Design review of a minibinder against a DUF1993 domain-containing protein

The target is a DUF1993 domain-containing protein from Betaproteobacteria.

Target sequence: MRDAPHRHTASVPVFDRYLGQLGGLLDIAEAAGDPAVLDARLVAGMLPFGVQVEIACNFALRACFPLAGEPVPPYGDFPGTFAGLHDRMARVRTMIGLLPPAAFTRDTPIADQAGCALVTLPPDTFLFQYALPNFFFHVGAAYHILRQRGLAVGKADFDGFHKY

Starting binder: GVRILLYYMENMTEEEAKEFVEKKAKKYKGEIIKYELIPTYSGNIYAAAKIKSKDENGNELYVLIMIQIKRDKKKR

Backbone model:
Amino acid sequence: MRDAPHRHTASVPVFDRYLGQLGGLLDIAEAAGDPAVLDARLVAGMLPFGVQVEIACNFALRACFPLAGEPVPPYGDFPGTFAGLHDRMARVRTMIGLLPPAAFTRDTPIADQAGCALVTLPPDTFLFQYALPNFFFHVGAAYHILRQRGLAVGKADFDGFHKY
Amino acid sequence: GVRILLYYMENMTEEEAKEFVEKKAKKYKGEIIKYELIPTYSGNIYAAAKIKSKDENGNELYVLIMIQIKRDKKKR
């Protein structure tokens, strides 16, 4: 029998923690009182803040469910508002929190659509080289958009570990 | 190993959701090890449940249930 709690430990709690931090960034963005921030972009051609948050939420599902041997569930249909983003996030955190750690034993390759490419990767490669980096790419983009717009966010708001 | 069954449901009252989960626990001869009502920012509520059991071959079986609770028509 194979015991693989490291794949659960390296995924579900990590996504859950940083989705919690991202929720805090949403709260800061909402408190600034300008809903146009949802459409703000770092540069032309990059995705706006609200979509960065949405994709980060979706990556938690795209990673955790296949690692637990399950199909990716539907992402859900939510309004493009602060409340819609919070609702999407709550659903995702709830869903990944239900997954039993013992199910994280998959040894077969995982397929995911990376833009126009279909990638198929062994589970550890999928998690550590693809899913987590892409999740943090989008969380980071959301953070940097808020910084660019002059909101008072710092590294502590991103990771919850740094103190100043 | 471990087998998972997933139920995504909606449009139930809280009472109907509890009854649905209890019915599934009975069907799969399992123990409800988690049942929570999770309010969201917009006022939606999810019922989230986990049932632990065994399948017909003796493998661990988890029945995972997520139900969006019906919103009251008098609220917006």

All structures and outcomes here are computed predictions, not measurements, and real binding may differ.

The first candidate swaps the binder's lysine 34 to threonine and tyrosine 62 to asparagine. The lysine rests against the target's Leu98, and the tyrosine against its Pro100. On a quick pass, the pair seems to hurt predicted binding badly. No reliable bound arrangement emerges, so the starting design remains the incumbent. Shorter polar side chains may cover this nonpolar patch poorly, though neither swap can be blamed alone.

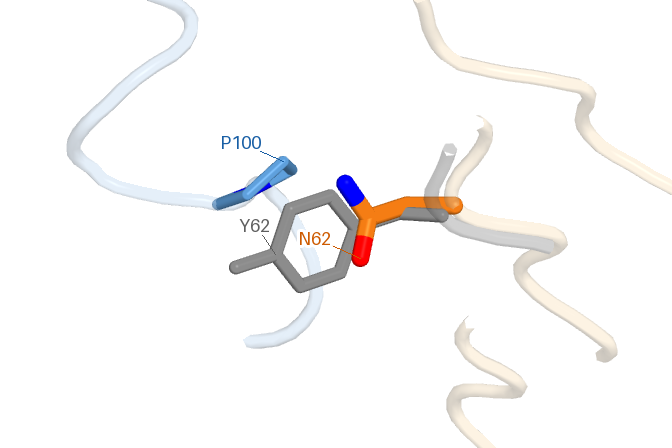
Tyrosine 62 to asparagine beside the target's Pro100, with the old side chain gray, the new one orange and the target blue. Here and below, any dashes link polar atoms that lie close in one sampled model; the description keeps to bonds found in a majority of the models.

Next, lysine 50 goes to glutamine in the binder's third strand. The lysine lies against the target's Leu98 and hydrogen bonds to its backbone. The swap is predicted to stabilize the complex, and this candidate becomes the incumbent. Glutamine keeps both interactions, while the binder's Lys34 gains a hydrogen bond to the backbone of target Gly97 and the binder's Leu64 reaches target Pro100. A neutral amide may satisfy the backbone without placing a charge against a leucine.

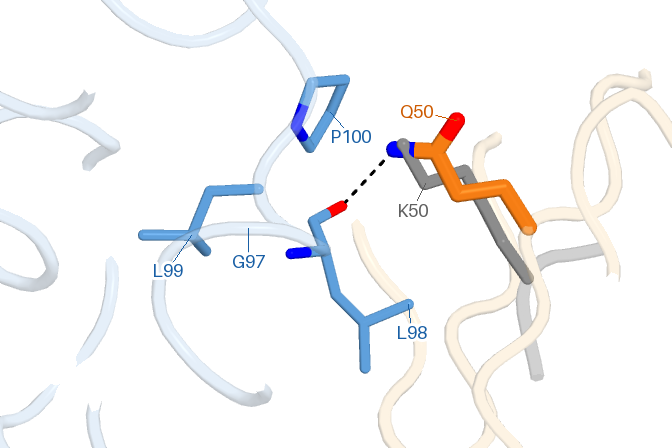
Lysine 50 to glutamine, with the target's Gly97, Leu98, Leu99 and Pro100.

Isoleucine 4 to methionine, isoleucine 38 to threonine and alanine 48 to isoleucine come together. On the target, the first of these residues touches Glu70, Pro100 and Ala103, the second Thr94, and the third Leu98. Set against the incumbent, the candidate's modelled binding is far inferior. It cannot be placed on the target with confidence, so no contacts explain the loss. Crowding at position 48 is one possibility.

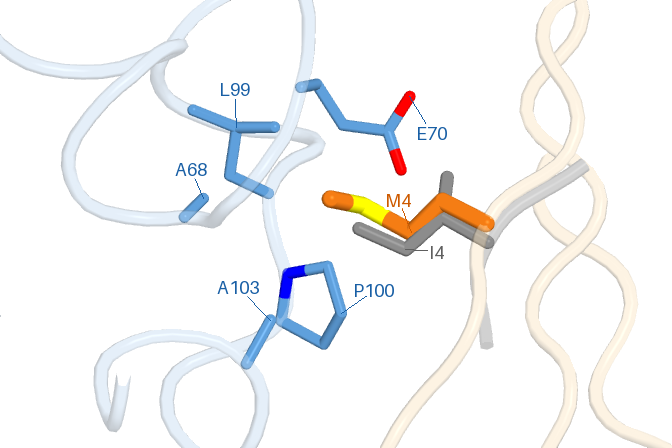
Isoleucine 4 to methionine, near the target's Glu70, Pro100 and Ala103.

Tyrosine 46 to arginine replaces a third-strand ring that leans on the target's Arg91. At first look, this seems to hurt predicted binding. Arginine still touches Arg91, but the binder loses its hydrogen bond to target Gly97, and its Thr40 and Gln50 lose packing. Setting one positive side chain against another is a plausible cost.

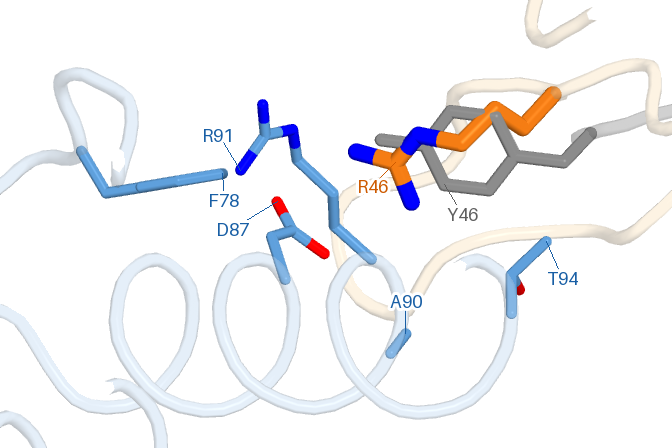
Tyrosine 46 to arginine, with the target's Asp87, Ala90, Arg91 and Thr94.

Another candidate pairs isoleucine 4 to valine with tyrosine 46 to leucine. The isoleucine meets the target's Glu70, Pro100 and Ala103, and the tyrosine its Arg91. The computed outcome leaves the complex about as stable as before, and the incumbent stays. Valine gives up Ala103, while leucine only grazes the target's Ala90, Arg91 and Thr94. The thinner contacts do not explain the tie, but the ring appears dispensable in this combination.

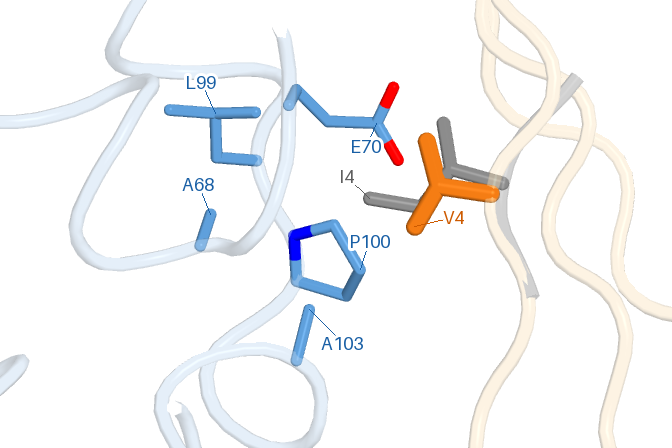
Isoleucine 4 to valine, near the target's Glu70, Pro100 and Ala103.

Threonine 40 to tyrosine changes a second-strand residue that sits against the target's Ala90. Compared with the incumbent, this variant is expected to bind less well. The ring spreads over the target's Asp87, Ala90 and Arg91 and hydrogen bonds to the Arg91 backbone. However, the binder's Tyr46 loses Arg91, and its Gln50 stops packing against target Leu98. The large side chain may win its contacts at the expense of existing ones.

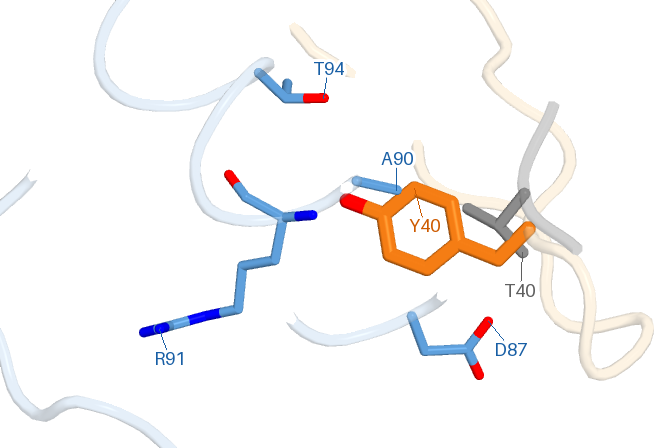
Threonine 40 to tyrosine, with the target's Asp87, Ala90, Arg91 and Thr94.

In the binder's fourth strand, methionine 66 goes to tyrosine. The methionine nestles among Arg91, Thr94 and Met95 on a target helix. A quick reading of the prediction suggests weaker binding. Tyrosine touches the same residues, yet the binder's Thr40, Tyr46 and Gln50 all lose packing. A rigid ring probably fits this spot less readily than flexible methionine, disturbing how the sheet sits.

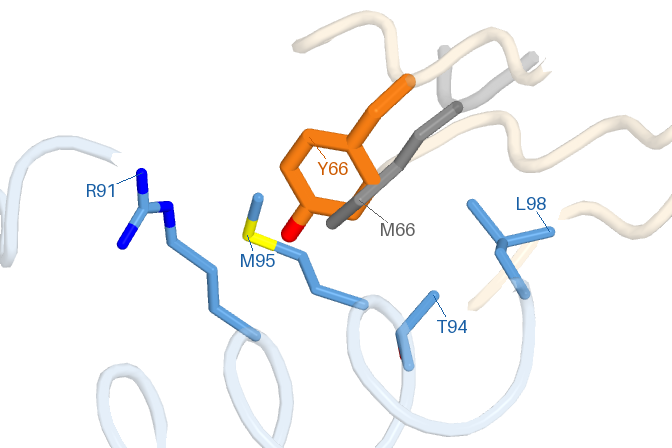
Methionine 66 to tyrosine, with the target's Arg91, Thr94, Met95 and Leu98.

The next swaps are isoleucine 4 to leucine and tyrosine 41 to arginine. The isoleucine contacts the target's Glu70, Pro100 and Ala103. The tyrosine, in a binder loop, hydrogen bonds to the target's Glu30 and lies over its Ala83 and His86. The modelled outcome is a more stable complex, and both swaps enter the incumbent. Leucine keeps the same partners. Arginine retains the packing and forms a salt bridge with target Asp27, along with hydrogen bonds to His86 and, through the backbone, to target Asp87. A positive charge plausibly suits this acidic patch, although this candidate does not separate the swaps.

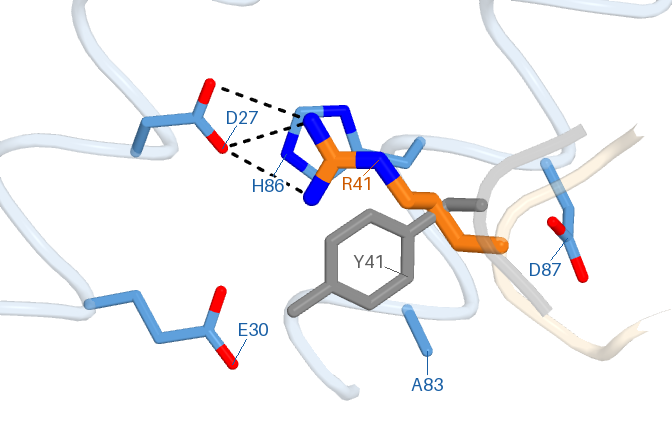
Tyrosine 41 to arginine, with the target's Asp27, Glu30, Ala83, His86 and Asp87.

Glutamate 60 to lysine reverses a charge in the fourth strand, where the glutamate just brushes the target's Ala102. Set beside the incumbent, the variant is indistinguishable in predicted binding and is not kept. Lysine finds no lasting partner, and the binder's Leu6 loses contact with target Phe65. The position is probably too peripheral for its charge to matter much.

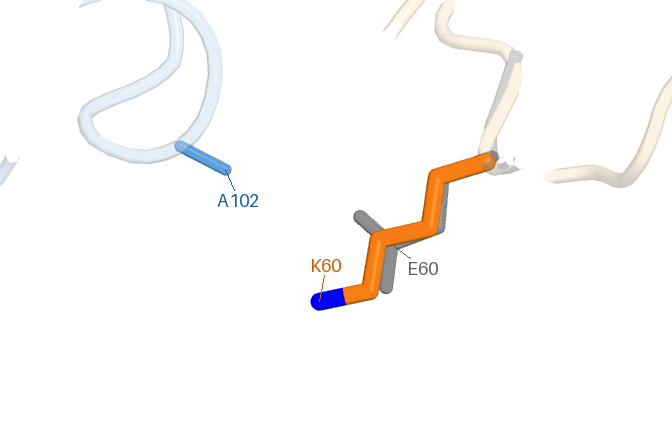
Glutamate 60 to lysine, beside the target's Ala102.

One candidate combines lysine 34 to proline, serine 42 to threonine and methionine 66 to tyrosine. On the target, the lysine hydrogen bonds to the Gly97 backbone, the serine bonds to Asp87, and the methionine touches Arg91, Thr94 and Met95. On a quick pass, the set seems to hurt modelled binding. Proline makes no stable contact. Threonine still bonds to Asp87 and adds packing, but loses the backbone hydrogen bond. Tyrosine keeps methionine's partners while the binder's Tyr46 and Gln50 again lose packing. Since that swap is unfavorable alone, the cost of the other two is uncertain.

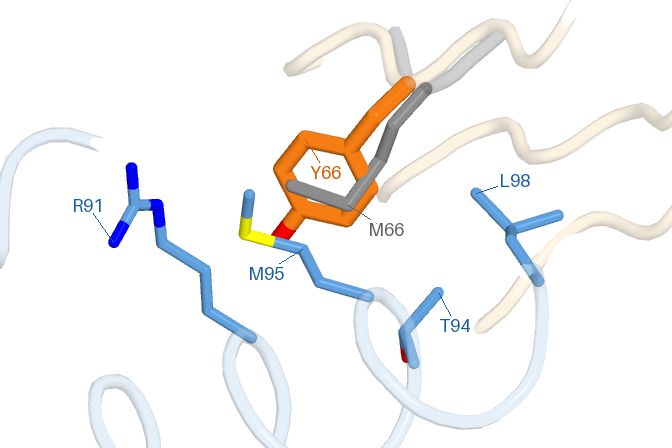
Methionine 66 to tyrosine, among the target's Arg91, Thr94, Met95 and Leu98.

Tyrosine 8 to isoleucine, tyrosine 46 to threonine and glutamine 50 to valine follow. The first tyrosine covers the target's Pro73 and Met95, the second its Arg91, and the glutamine holds its Leu98. Together the swaps are predicted to destabilize the complex. Positions 8 and 46 lose steady contact, and valine touches Leu98 without the hydrogen bond. The binder shifts, its Val2 moving from the target's Ala102 and Ala103 to Glu70 and Pro100. These short, branched side chains may lack the reach to hold the original placement.

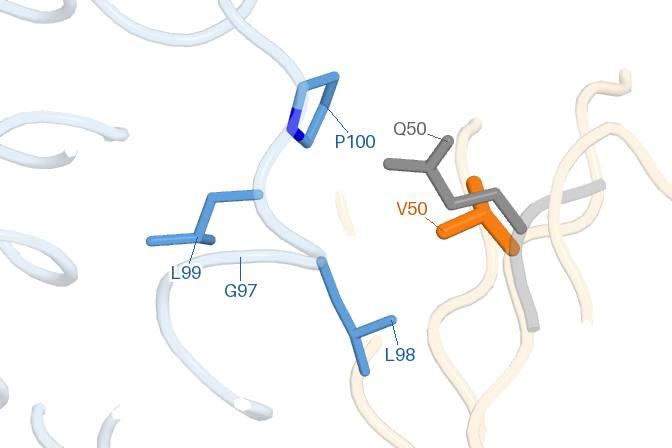
Glutamine 50 to valine, with the target's Gly97, Leu98, Leu99 and Pro100.

Leucine 4 to valine shortens the first-strand residue lying against the target's Glu70, Pro100 and Ala103. Against the incumbent, its computed binding is inferior. Valine gains a backbone hydrogen bond to Glu70 but loses Ala103. The binder's Leu6 also leaves Glu70, and its Tyr8 trades target Met95 for Arg91. Lost reach may be the cause, though the earlier tie involving valine suggests that the cost depends on the rest of the binder.

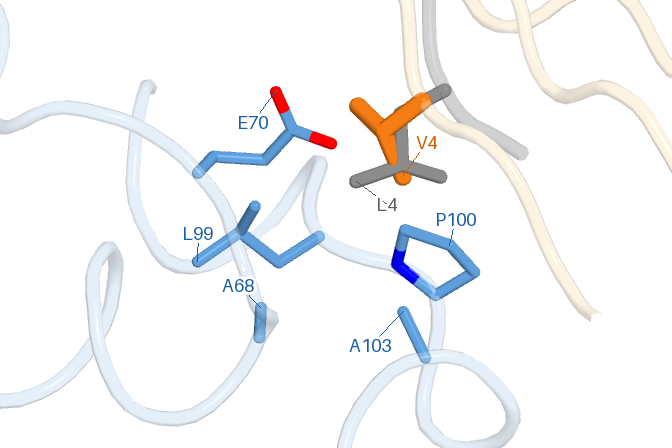
Leucine 4 to valine, near the target's Glu70, Pro100 and Ala103.

Arginine 41 to tyrosine is then paired with glutamine 50 to glutamate. The arginine engages the target's Asp27, Ala83, His86 and Asp87, and the glutamine its Leu98. The prediction points to much weaker binding. Tyrosine recovers its hydrogen bond to target Glu30 but offers no salt bridge, and glutamate only skims the target's Leu98 and Pro100. A charged carboxylate cannot donate a hydrogen bond to a backbone carbonyl, which likely adds to the loss.

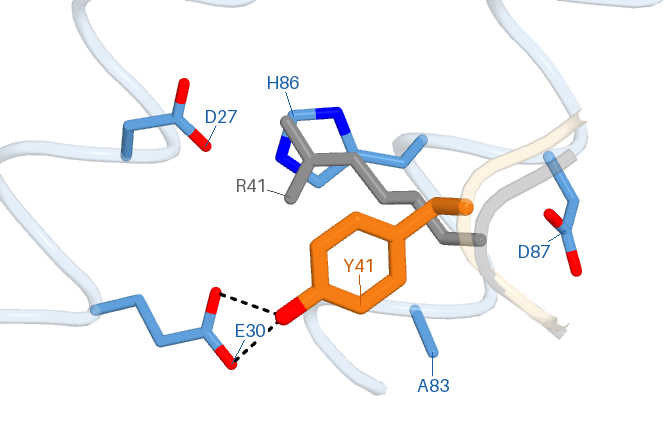
Arginine 41 to tyrosine, with the target's Asp27, Glu30, His86 and Asp87.

Leucine 6 to phenylalanine enlarges a first-strand residue that touches the target's Phe65 and Glu70. The expected outcome is a complex of much the same stability, so the incumbent stands. The ring keeps both partners and adds target Leu99, which the binder's Leu64 loses. The gain and loss may simply cancel.

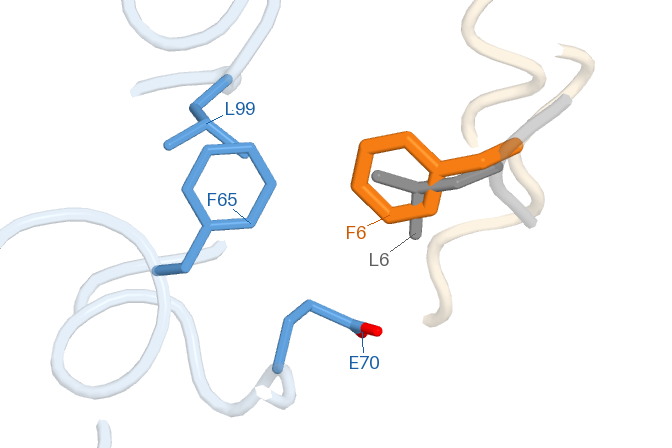
Leucine 6 to phenylalanine, with the target's Phe65, Glu70 and Leu99.

Arginine 41 to tyrosine now comes with glutamine 50 to lysine. The outgoing residues again hold the target's patch around Asp27 and His86 and its Leu98, respectively. Weighed against the incumbent, this candidate is inferior in predicted binding. Tyrosine bonds to target Glu30 and lysine preserves the Leu98 contacts, but the salt bridge is gone, as is the bond from binder Lys34 to target Gly97. The drop is smaller than with the otherwise identical glutamate candidate, which supports the value of a hydrogen bond donor at position 50.

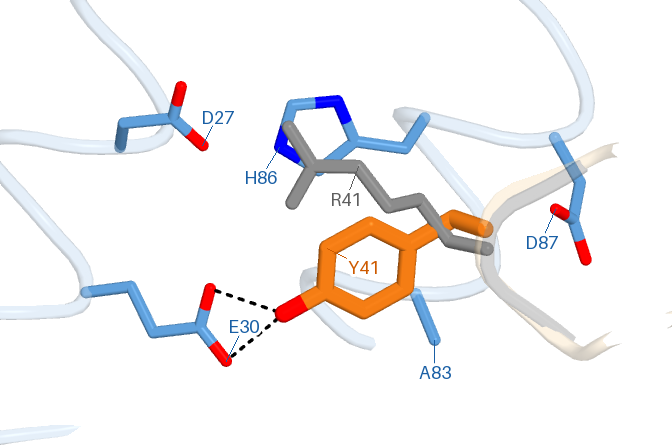
Arginine 41 to tyrosine, beside the target's Asp27, Glu30, Ala83 and His86.

Leucine 6 to isoleucine, threonine 40 to leucine and alanine 48 to glycine span three strands. On the target, the leucine touches Phe65 and Glu70, the threonine now hydrogen bonds to Asp87, and the alanine meets Leu98. The combination is computed to stabilize the complex, and all three swaps join the incumbent. Isoleucine keeps the same partners, the new leucine rests on Asp87, and glycine hardly reaches the target. The binder's Tyr46 gains target Thr94 and Met95, and its Met66 gains Phe65, while its Ile38 and Gln50 lose packing and its Arg41 loses the bond to target His86. Removing a methyl group at position 48 may let the sheet settle differently, but no swap is tested alone.

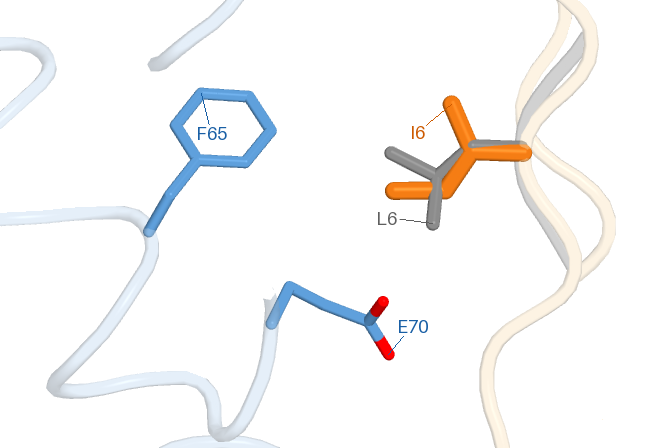
Leucine 6 to isoleucine, with the target's Phe65 and Glu70.

Leucine 4 to isoleucine moves the branch in a side chain touching the target's Glu70, Pro100 and Ala103. Its modelled binding cannot be told apart from the incumbent's, and leucine stays. Isoleucine keeps Glu70 and Pro100 but misses Ala103. The tie suggests that the binder's Arg41 supplies most of the gain it earlier shares with Leu4.

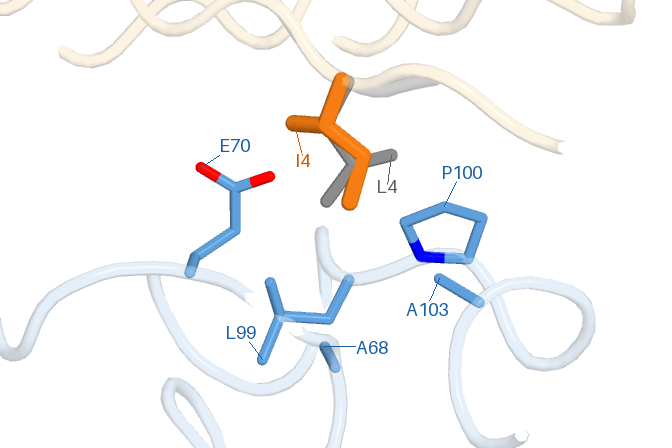
Leucine 4 to isoleucine, near the target's Glu70, Pro100 and Ala103.

The best design overall carries Leu4, Ile6, Leu40, Arg41, Gly48 and Gln50. It is predicted to bind far better than the start, with a confidently modelled interface.

Final binder: GVRLLIYYMENMTEEEAKEFVEKKAKKYKGEIIKYELIPLRSGNIYAGAQIKSKDENGNELYVLIMIQIKRDKKKR

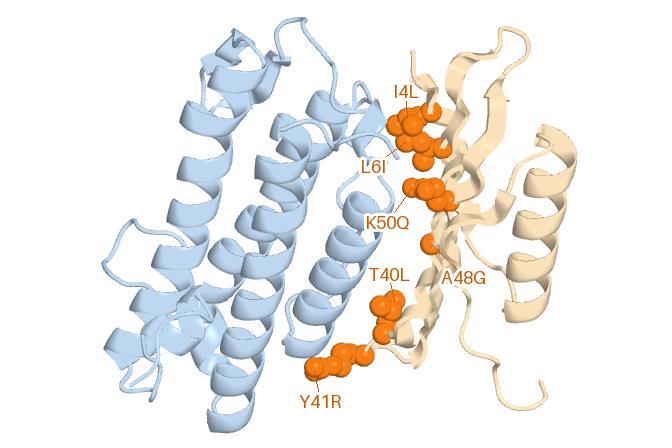
The final complex, with the target pale blue, the binder pale orange and the side chains that differ from the start as orange spheres.

The predictions favor a largely nonpolar sheet face with polar anchors at its edges. In the binder's first strand, Val2, leucine or isoleucine at position 4, a hydrophobic residue at 6 and Tyr8 cover the target's Phe65, Glu70, Pro73, Met95, Pro100, Ala102 and Ala103. The binder's Tyr46, Tyr62, Leu64 and flexible Met66 follow the target from Arg91 to Pro100. For anchors, the predictions prefer arginine at 41, facing the target's Asp27 and Glu30, and glutamine at 50, bonding to its Leu98 backbone. The binder's Ser42 and Lys34 add hydrogen bonds to the target's Asp87 and Gly97. Its Ile6, Leu40 and Gly48 are supported only as a set.

The predictions argue against tyrosine at binder positions 40 and 66, arginine at 46, glutamate at 50 and, in at least one setting, valine at 4. They also disfavor shortening positions 34 and 62 together, shortening 8, 46 and 50 together, and combining Met4, Thr38 and Ile48 in the binder, though the share of each swap in those losses is unknown.